Fitting a nanobody to a phage tail assembly protein

The site on this Caulobacteraceae phage tail assembly protein poses a chemical problem. Its helices mix acidic glutamates with greasy methionines, leucines and a phenylalanine, so a binder has to cover nonpolar surface without stranding the charges beside it.

The target: MAQVTLKKTIHHDGKAWTVVDFDPSLGALETFQEAVMAGGNEIKAMIELIAADGDTPIEVVRKMRQSDLEAAMAEVKQLDPLPSSTGSSPVPTGEGGEPSLPIRHTS

The starting nanobody: DVQLVESGGGVVQPGGSLRLSCVASGYTVSRLPVGWYRQAPGKEREKVAHILISGSTHYADSAKGRFTISRDESKNTVYLQMNSLRPEDTAAYYCRAYDFERLRSYWGQGTLVTVSS

Predicted complex (target, then binder):
């Protein structure tokens, strides 16, 4: 179960939405991964994932602020987590648009 | 610190084979979807293959039947086995992992594959 409290209430079809929750199926998670890995629009893929397996209409999800959308996605679990013995945390290089050359890393 | 390092590129004749490796550090290779992409000079980057967290794979039409993506958790590595190589496969090949928690991709530095007669 992933859940976010919206920073700003969204109104749609005479209803007010203050919380978005969803519980993605394995199939919905696979569809999301396929879209992202194919180079598709990531925001669109997130919107579709949140709407597919929750009570929130897609029209409401499309009205979410990007920060709330990102917060909702941070609550997603793909698989049961396992302890990692190889973890390190920093994001390596700055944001890439397209990598025509290797993205520079800092570690 | 998440890093991806590609290796295995080189020069090969048409019909030859190469295996590319993408060694991950800073995360366990099966916890993120991983893909191979390529970019020829003057062209847009394109997907070649990906492997999802579940192990499901997908290939671009240009790679089907010739290329195989796989992963080896014991070496924290994703491979791209490329068989029956053609001059059109000449490109820089990049490994990418997508991090859902941070909503961003990690890219390797690339490894060059040249297929020439």
């Amino acid at each position: 179960m992933a859940q976010v409290t919206l920073k700003k209430t969204i109104h749609h079809d005479g209803k007010a939405w203050t919380v978005v929750d969803f519980d993605p199926s394995l199939g919905a998670l696979e569809t999301f991964q396929e879209a992202v890995m194919a180079g598709g629009n990531e925001i669109k893929a997130m919107i579709e994932l949140i709407a597919a397996d929750g009570d929130t209409p897609i029209e409401v999800v499309r009205k979410m602020r990007q920060s709330d959308l990102e917060a909702a996605m941070a609550e997603v679990k793909q698989l049961d987590p396992l302890p990692s013995s190889t973890g390190s945390s920093p994001v390596p290089t700055g944001e890439g648009g397209e990598p025509s050359l290797p993205i520079r890393h800092t570690s | 610190d998440v890093q991806l390092v590609e290796s295995g590129g080189g020069v090969v004749q048409p019909g030859g084979s190469l295996r590319l490796s993408c060694v991950a550090s800073g995360y366990t290779v099966s916890r993120l979807p991983v893909g191979w992409y390529r970019q020829a000079p003057g062209k847009e980057r394109e997907k070649v293959a990906h492997i999802l967290i579940s192990g499901s794979t997908h290939y671009a039409d240009s790679a089907k039947g010739r290329f195989t993506i796989s992963r080896d958790e014991s070496k924290n590595t994703v491979y791209l086995q490329m068989n029956s190589l053609r001059p059109e496969d000449t490109a820089a090949y990049y490994c990418r992992a997508y991090d859902f928690e941070r909503l961003r991709s990690y890219w390797g530095q690339g490894t060059l594959v040249t297929v020439s007669s």

Every structure and every change in binding described here is computed, and none is measured. Numbering runs sequentially along each chain, without an antibody scheme. All mutations are in the nanobody, and each trial is compared with the template, the best design so far.

At the start, the nanobody's CDR2 loop lies against target E30, Q33 and E34, while CDR3 reaches target F32, V36, E42 and M46.

What does P33S do in CDR1? Prediction: it comes out behind. Serine keeps proline's contact with target M37 and adds a hydrogen bond to target Q33, but the pose shifts. The contacts alone do not explain the loss.

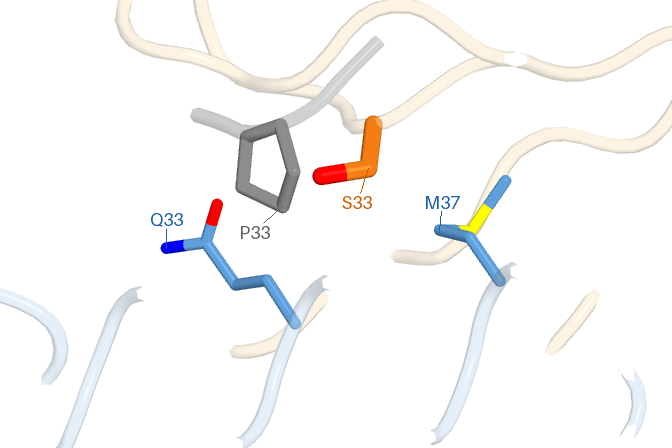
P33S with target Q33 and M37; in the close-ups, old side chains are gray, new ones orange and target residues blue. The close-ups each come from a single predicted structure, whose polar contacts are dashed; the discussion ignores those that don't recur across predictions.

How does F100M fare in CDR3? Prediction: the modelled interface improves, and M100 enters the template. Phenylalanine lies against target F32, Q33 and Q78, whereas methionine reaches target L29, F32, M73 and V76. A flexible chain probably fits this greasy patch better than a rigid ring, although the nanobody's S56 loses its hydrogen bond to target E30.

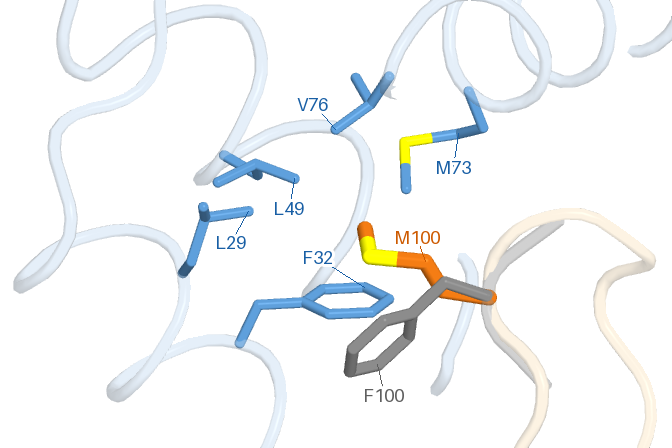
F100M with target L29, F32, M73 and V76.

What about G35P, S54K and R96K together? Prediction: the trio falls behind, in a different pose. P35 gains contact with target M37, and K54 rests against target L26 and E30 without serine's hydrogen bond. K96 holds neither arginine's salt bridge to target E42 nor its bond to the target V36 backbone, a plausible cost that is not isolated here.

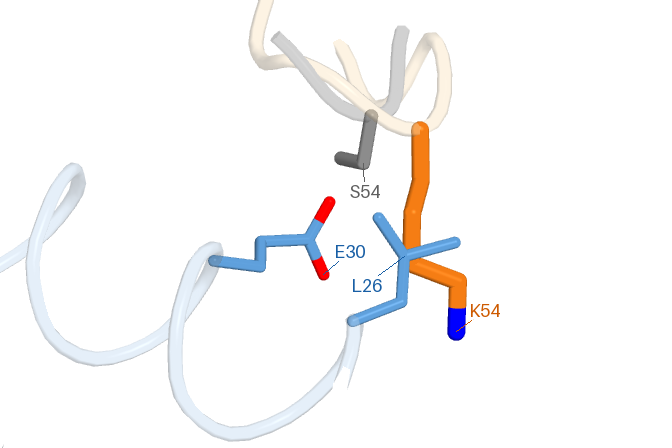
S54K with target L26 and E30.

Does T28P matter in CDR1? Prediction: the design holds level, and the template stays. Neither residue keeps steady contact with the target. As the pose shifts, the nanobody's S56 regains its bond to target E30, while its E101 comes near the like charge of target D80.

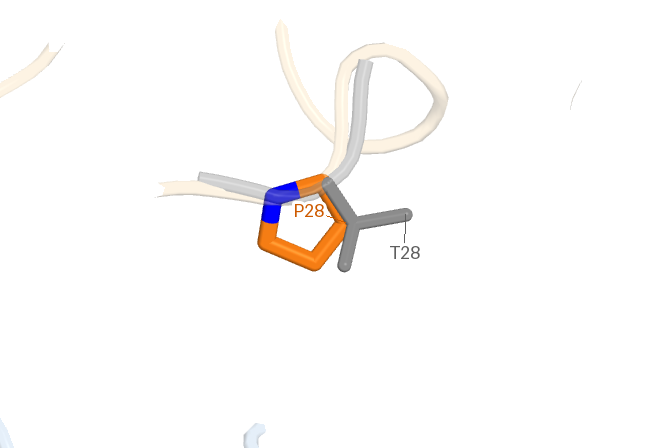
T28P, with no target residue close enough to draw.

What follows from G35L, H50R and M100R? Prediction: the modelled interface deteriorates sharply, and no reliable pose emerges. In the template, G35 grazes target M37, H50 bonds to target E34, and M100 occupies the greasy patch. Burying a charge there could be costly, but the added bulk at the other positions may also be responsible.

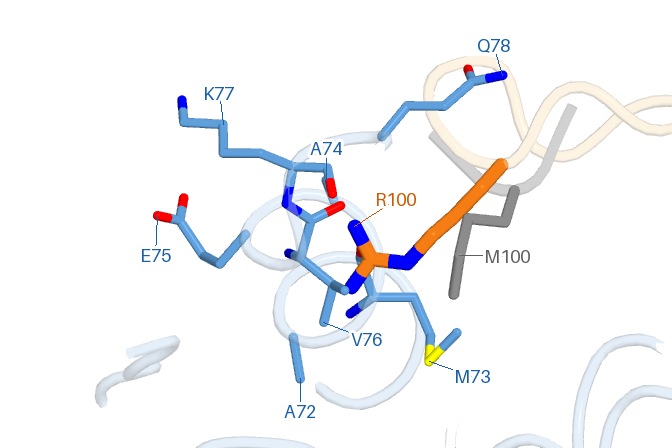
M100R laid onto the template's pose, with target M73, V76 and K77.

How do P33S, S54Q and S56R work as a set? Prediction: they come out ahead, and all join the template. S33 and Q54 hydrogen-bond to target Q33. Where S56 only brushes target E30, R56 forms salt bridges with target E30 and E34. This charge pairing may outweigh the loss of H50's bond to target E34 and some of M100's packing. Since P33S falls behind on its own earlier, its company probably matters.

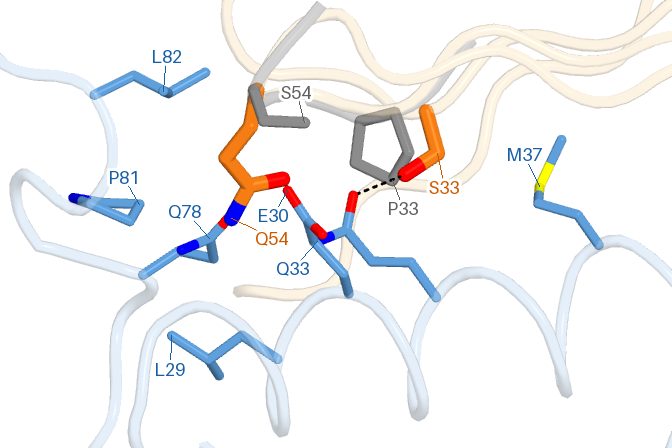
S54Q and P33S with target E30, Q33 and M37.

What happens with E101Q in CDR3? Prediction: the modelled interface improves, and Q101 is kept. Glutamate hardly reaches target K77, while glutamine hydrogen-bonds to the backbone of target A74 and V76. The amide can donate to backbone carbonyls, as a charged carboxylate cannot, and shedding a negative charge probably suits this acidic site.

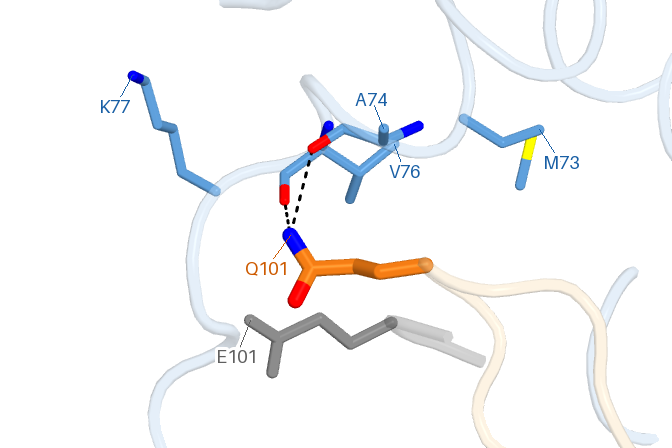
E101Q with target A74, V76 and K77.

Where do S33P, R56S and L103M lead? Prediction: this design comes out behind. P33 gives up the hydrogen bond to target Q33, and S56 replaces a salt bridge to target E30 with a hydrogen bond. M103 keeps target M46 and E70 but loses leucine's contacts with target E42 and M73. Any of these could contribute.

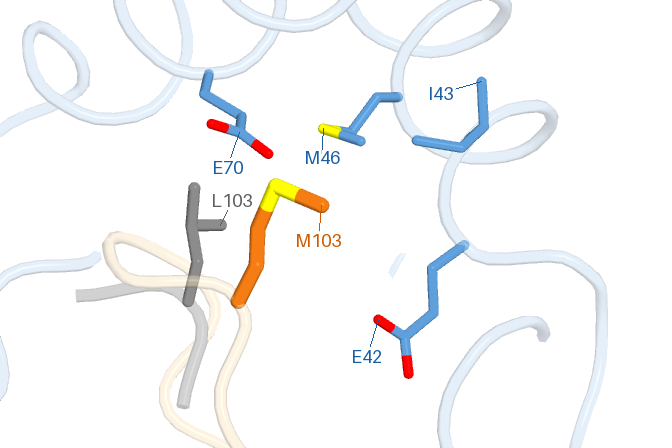
L103M with target E42, M46 and E70.

What is the effect of T28H, V34M and H58G? Prediction: the combination moves ahead and becomes the template. H28 gains contact with target V91, M34 only skims target M37 as valine does, and position 58 has no steady contact either way. The cause is unclear, though in the shifted pose the nanobody's K47 meets target M37 and its R56 recovers a salt bridge to target E34.

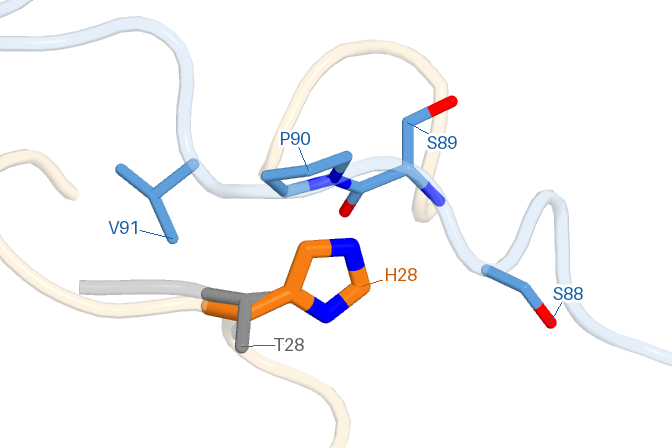
T28H with target P90 and V91.

How do S33Q, R96S and L103Q fare? Prediction: they fall far behind, with no dependable pose. In the template, S33 bonds to target Q33, R96 to the target V36 backbone, and L103 covers target M46 and M73. Shortening the arginine and making the leucine polar could remove important supports, but the effects cannot be separated.

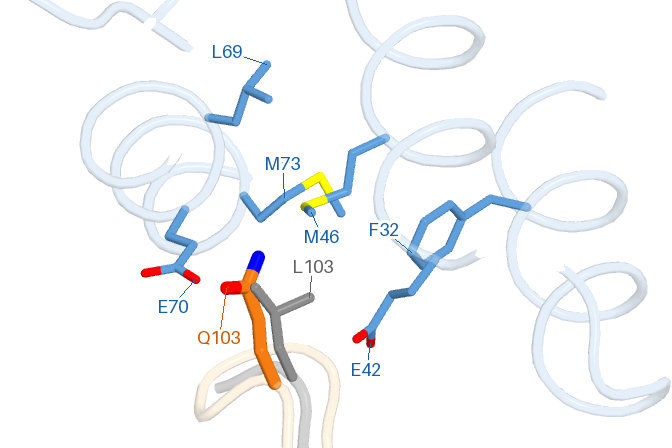
L103Q laid onto the template's pose, with target E42, M46 and M73.

What do Y27V, S33T and L103G bring? Prediction: the modelled interface deteriorates. Position 27 has no steady contact before or after, and T33 preserves the bond to target Q33. Glycine at 103 abandons target M46, E70 and M73, the likeliest cost. The nanobody's R56 and Q101 also lose their links to target E34 and A74, respectively.

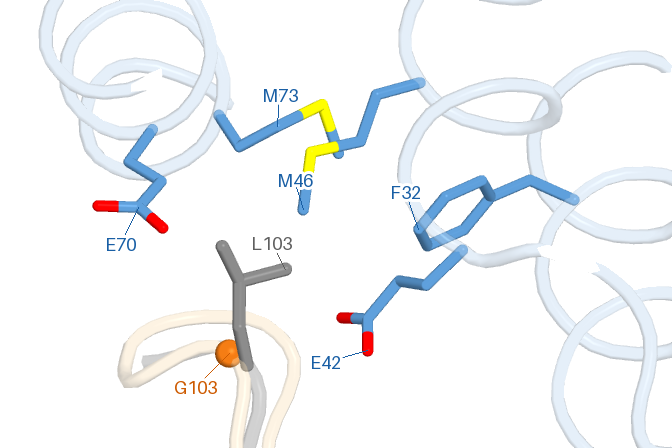
L103G with target E42, M46, E70 and M73.

Does Q54H make a difference in CDR2? Prediction: it finishes about even, so Q54 remains. In the current pose, glutamine touches target L26 and bonds to the target D80 backbone. Histidine loses that bond but lies against target L26 and L79, so packing may make up for it.

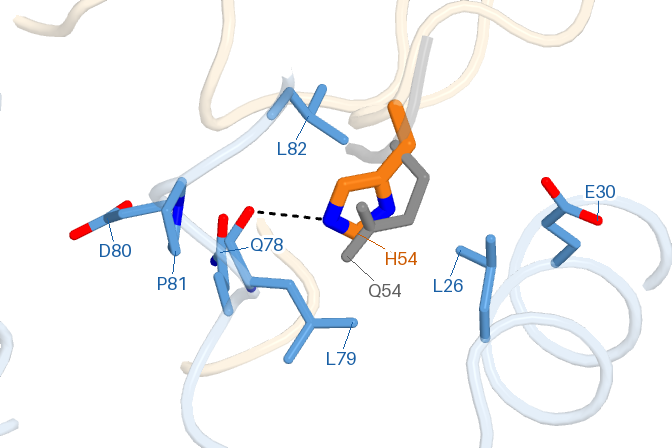
Q54H with target L26, L79 and D80.

What does L103Y do alone? Prediction: it comes out behind. Tyrosine retains contact with target M46, E70 and M73, loses target E42, and bonds to the backbone of target E70 and A74. Meanwhile the nanobody's Q101 loses its own bond to target A74, suggesting that the larger side chain competes with its neighbor.

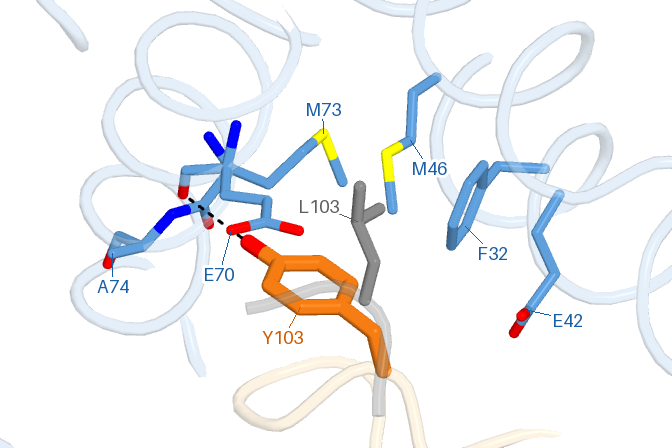
L103Y with target M46, E70, M73 and A74.

What about S30N, L52A and Y98F? Prediction: the modelled interface deteriorates greatly. N30 loses serine's contact with target P81, and F98 stays against target F32 and V36 without tyrosine's hydrogen bond to target E42. Alanine is too short to span target E30, Q33 and E34 as L52 does, which may be the largest cost.

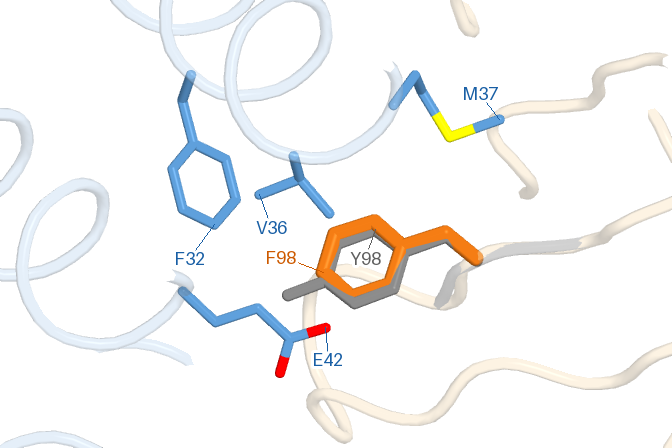
Y98F with target F32, V36 and E42.

How does Y98T fare in CDR3? Prediction: it comes out ahead, and T98 joins the template. Threonine gives up tyrosine's packing and its bond to target E42, only brushing target V36 and M37. The gain may come from the nanobody resettling: its Y27 now meets target P81 and L82, and its R31 bonds to the target K77 backbone. Tyrosine's hydrogen bond thus appears dispensable.

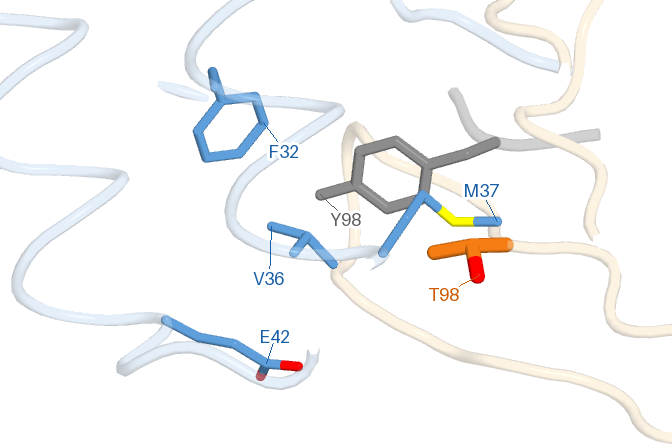
Y98T with target F32, V36, M37 and E42.

What follows from R31T, L52R and L103V? Prediction: the design drops far behind, without a trustworthy pose. In the template, R31 bonds to the backbone of target K77 and D80, L52 spans target E30 to E34, and L103 now covers target F32, V36, E42 and M46. All are well engaged, so no single mutation can be blamed.

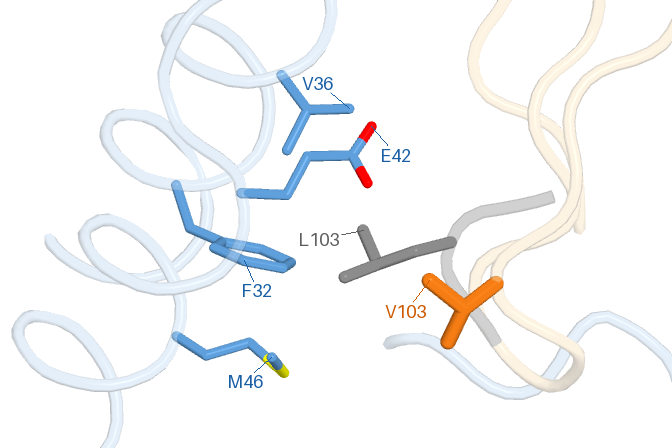
L103V laid onto the template's pose, with target F32, V36, E42 and M46.

How do H28R, L52I and R56K compare? Prediction: they roughly tie with the template, which is retained. R28 grazes target V91, where histidine has no steady contact in this pose. I52 keeps target E30 and Q33 but loses E34, and K56 keeps its salt bridge only with target E34. Preserving each CDR2 side chain's character may be enough.

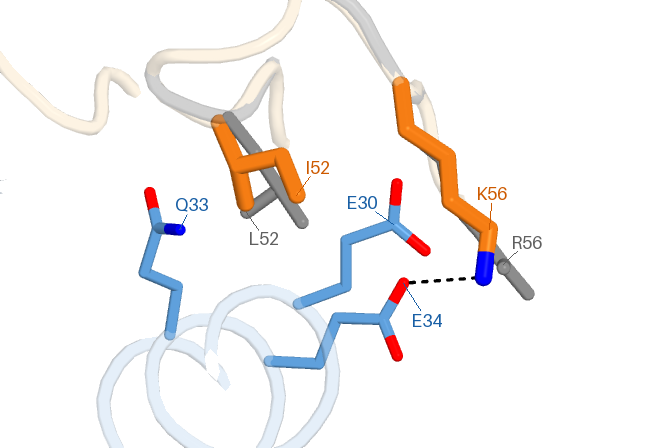
L52I and R56K with target E30, Q33 and E34.

What does I53P do in CDR2? Prediction: the modelled interface deteriorates. Isoleucine nestles against target Q33 and L79, and its backbone hydrogen-bonds to that glutamine. Proline, with no backbone NH to donate, loses the bond and most of the contact. The disturbance seems to spread, as the nanobody's S33 and R31 lose bonds to target Q33 and K77, respectively.

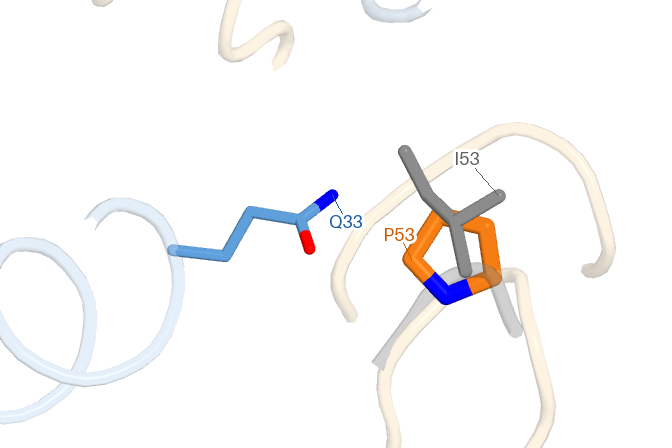
I53P with target Q33.

The best design carries T28H, P33S, V34M, S54Q, S56R, H58G, Y98T, F100M and E101Q. It comes out far ahead of the start in the prediction, with a confidently modelled interface.

Its sequence: DVQLVESGGGVVQPGGSLRLSCVASGYHVSRLSMGWYRQAPGKEREKVAHILIQGRTGYADSAKGRFTISRDESKNTVYLQMNSLRPEDTAAYYCRATDMQRLRSYWGQGTLVTVSS

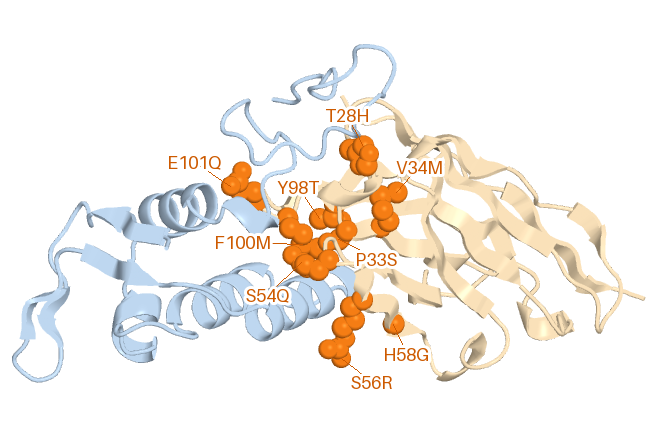
The final complex, with the target pale blue, the nanobody pale orange and side chains that differ from the start as orange spheres.

For this target, the predictions favor a flexible nonpolar side chain at nanobody position 100 and leucine at 103, covering the patch around target F32 and V36. They favor a neutral amide at 101 for the target's backbone, and a small threonine over tyrosine at 98. In CDR2, they favor branched nonpolar residues at 52 and 53, with 53's backbone free to bond to target Q33.

With less certainty, since these change only in groups, they favor a positive charge at 56 facing target E30 and E34, and arginines at 31 and 96 reaching the target's backbone. Positions 28 and 54 appear more tolerant. The predictions argue against proline at 53 and tyrosine at 103, and more tentatively against shrinking 52 or 103 or putting a charge at 52 or 100.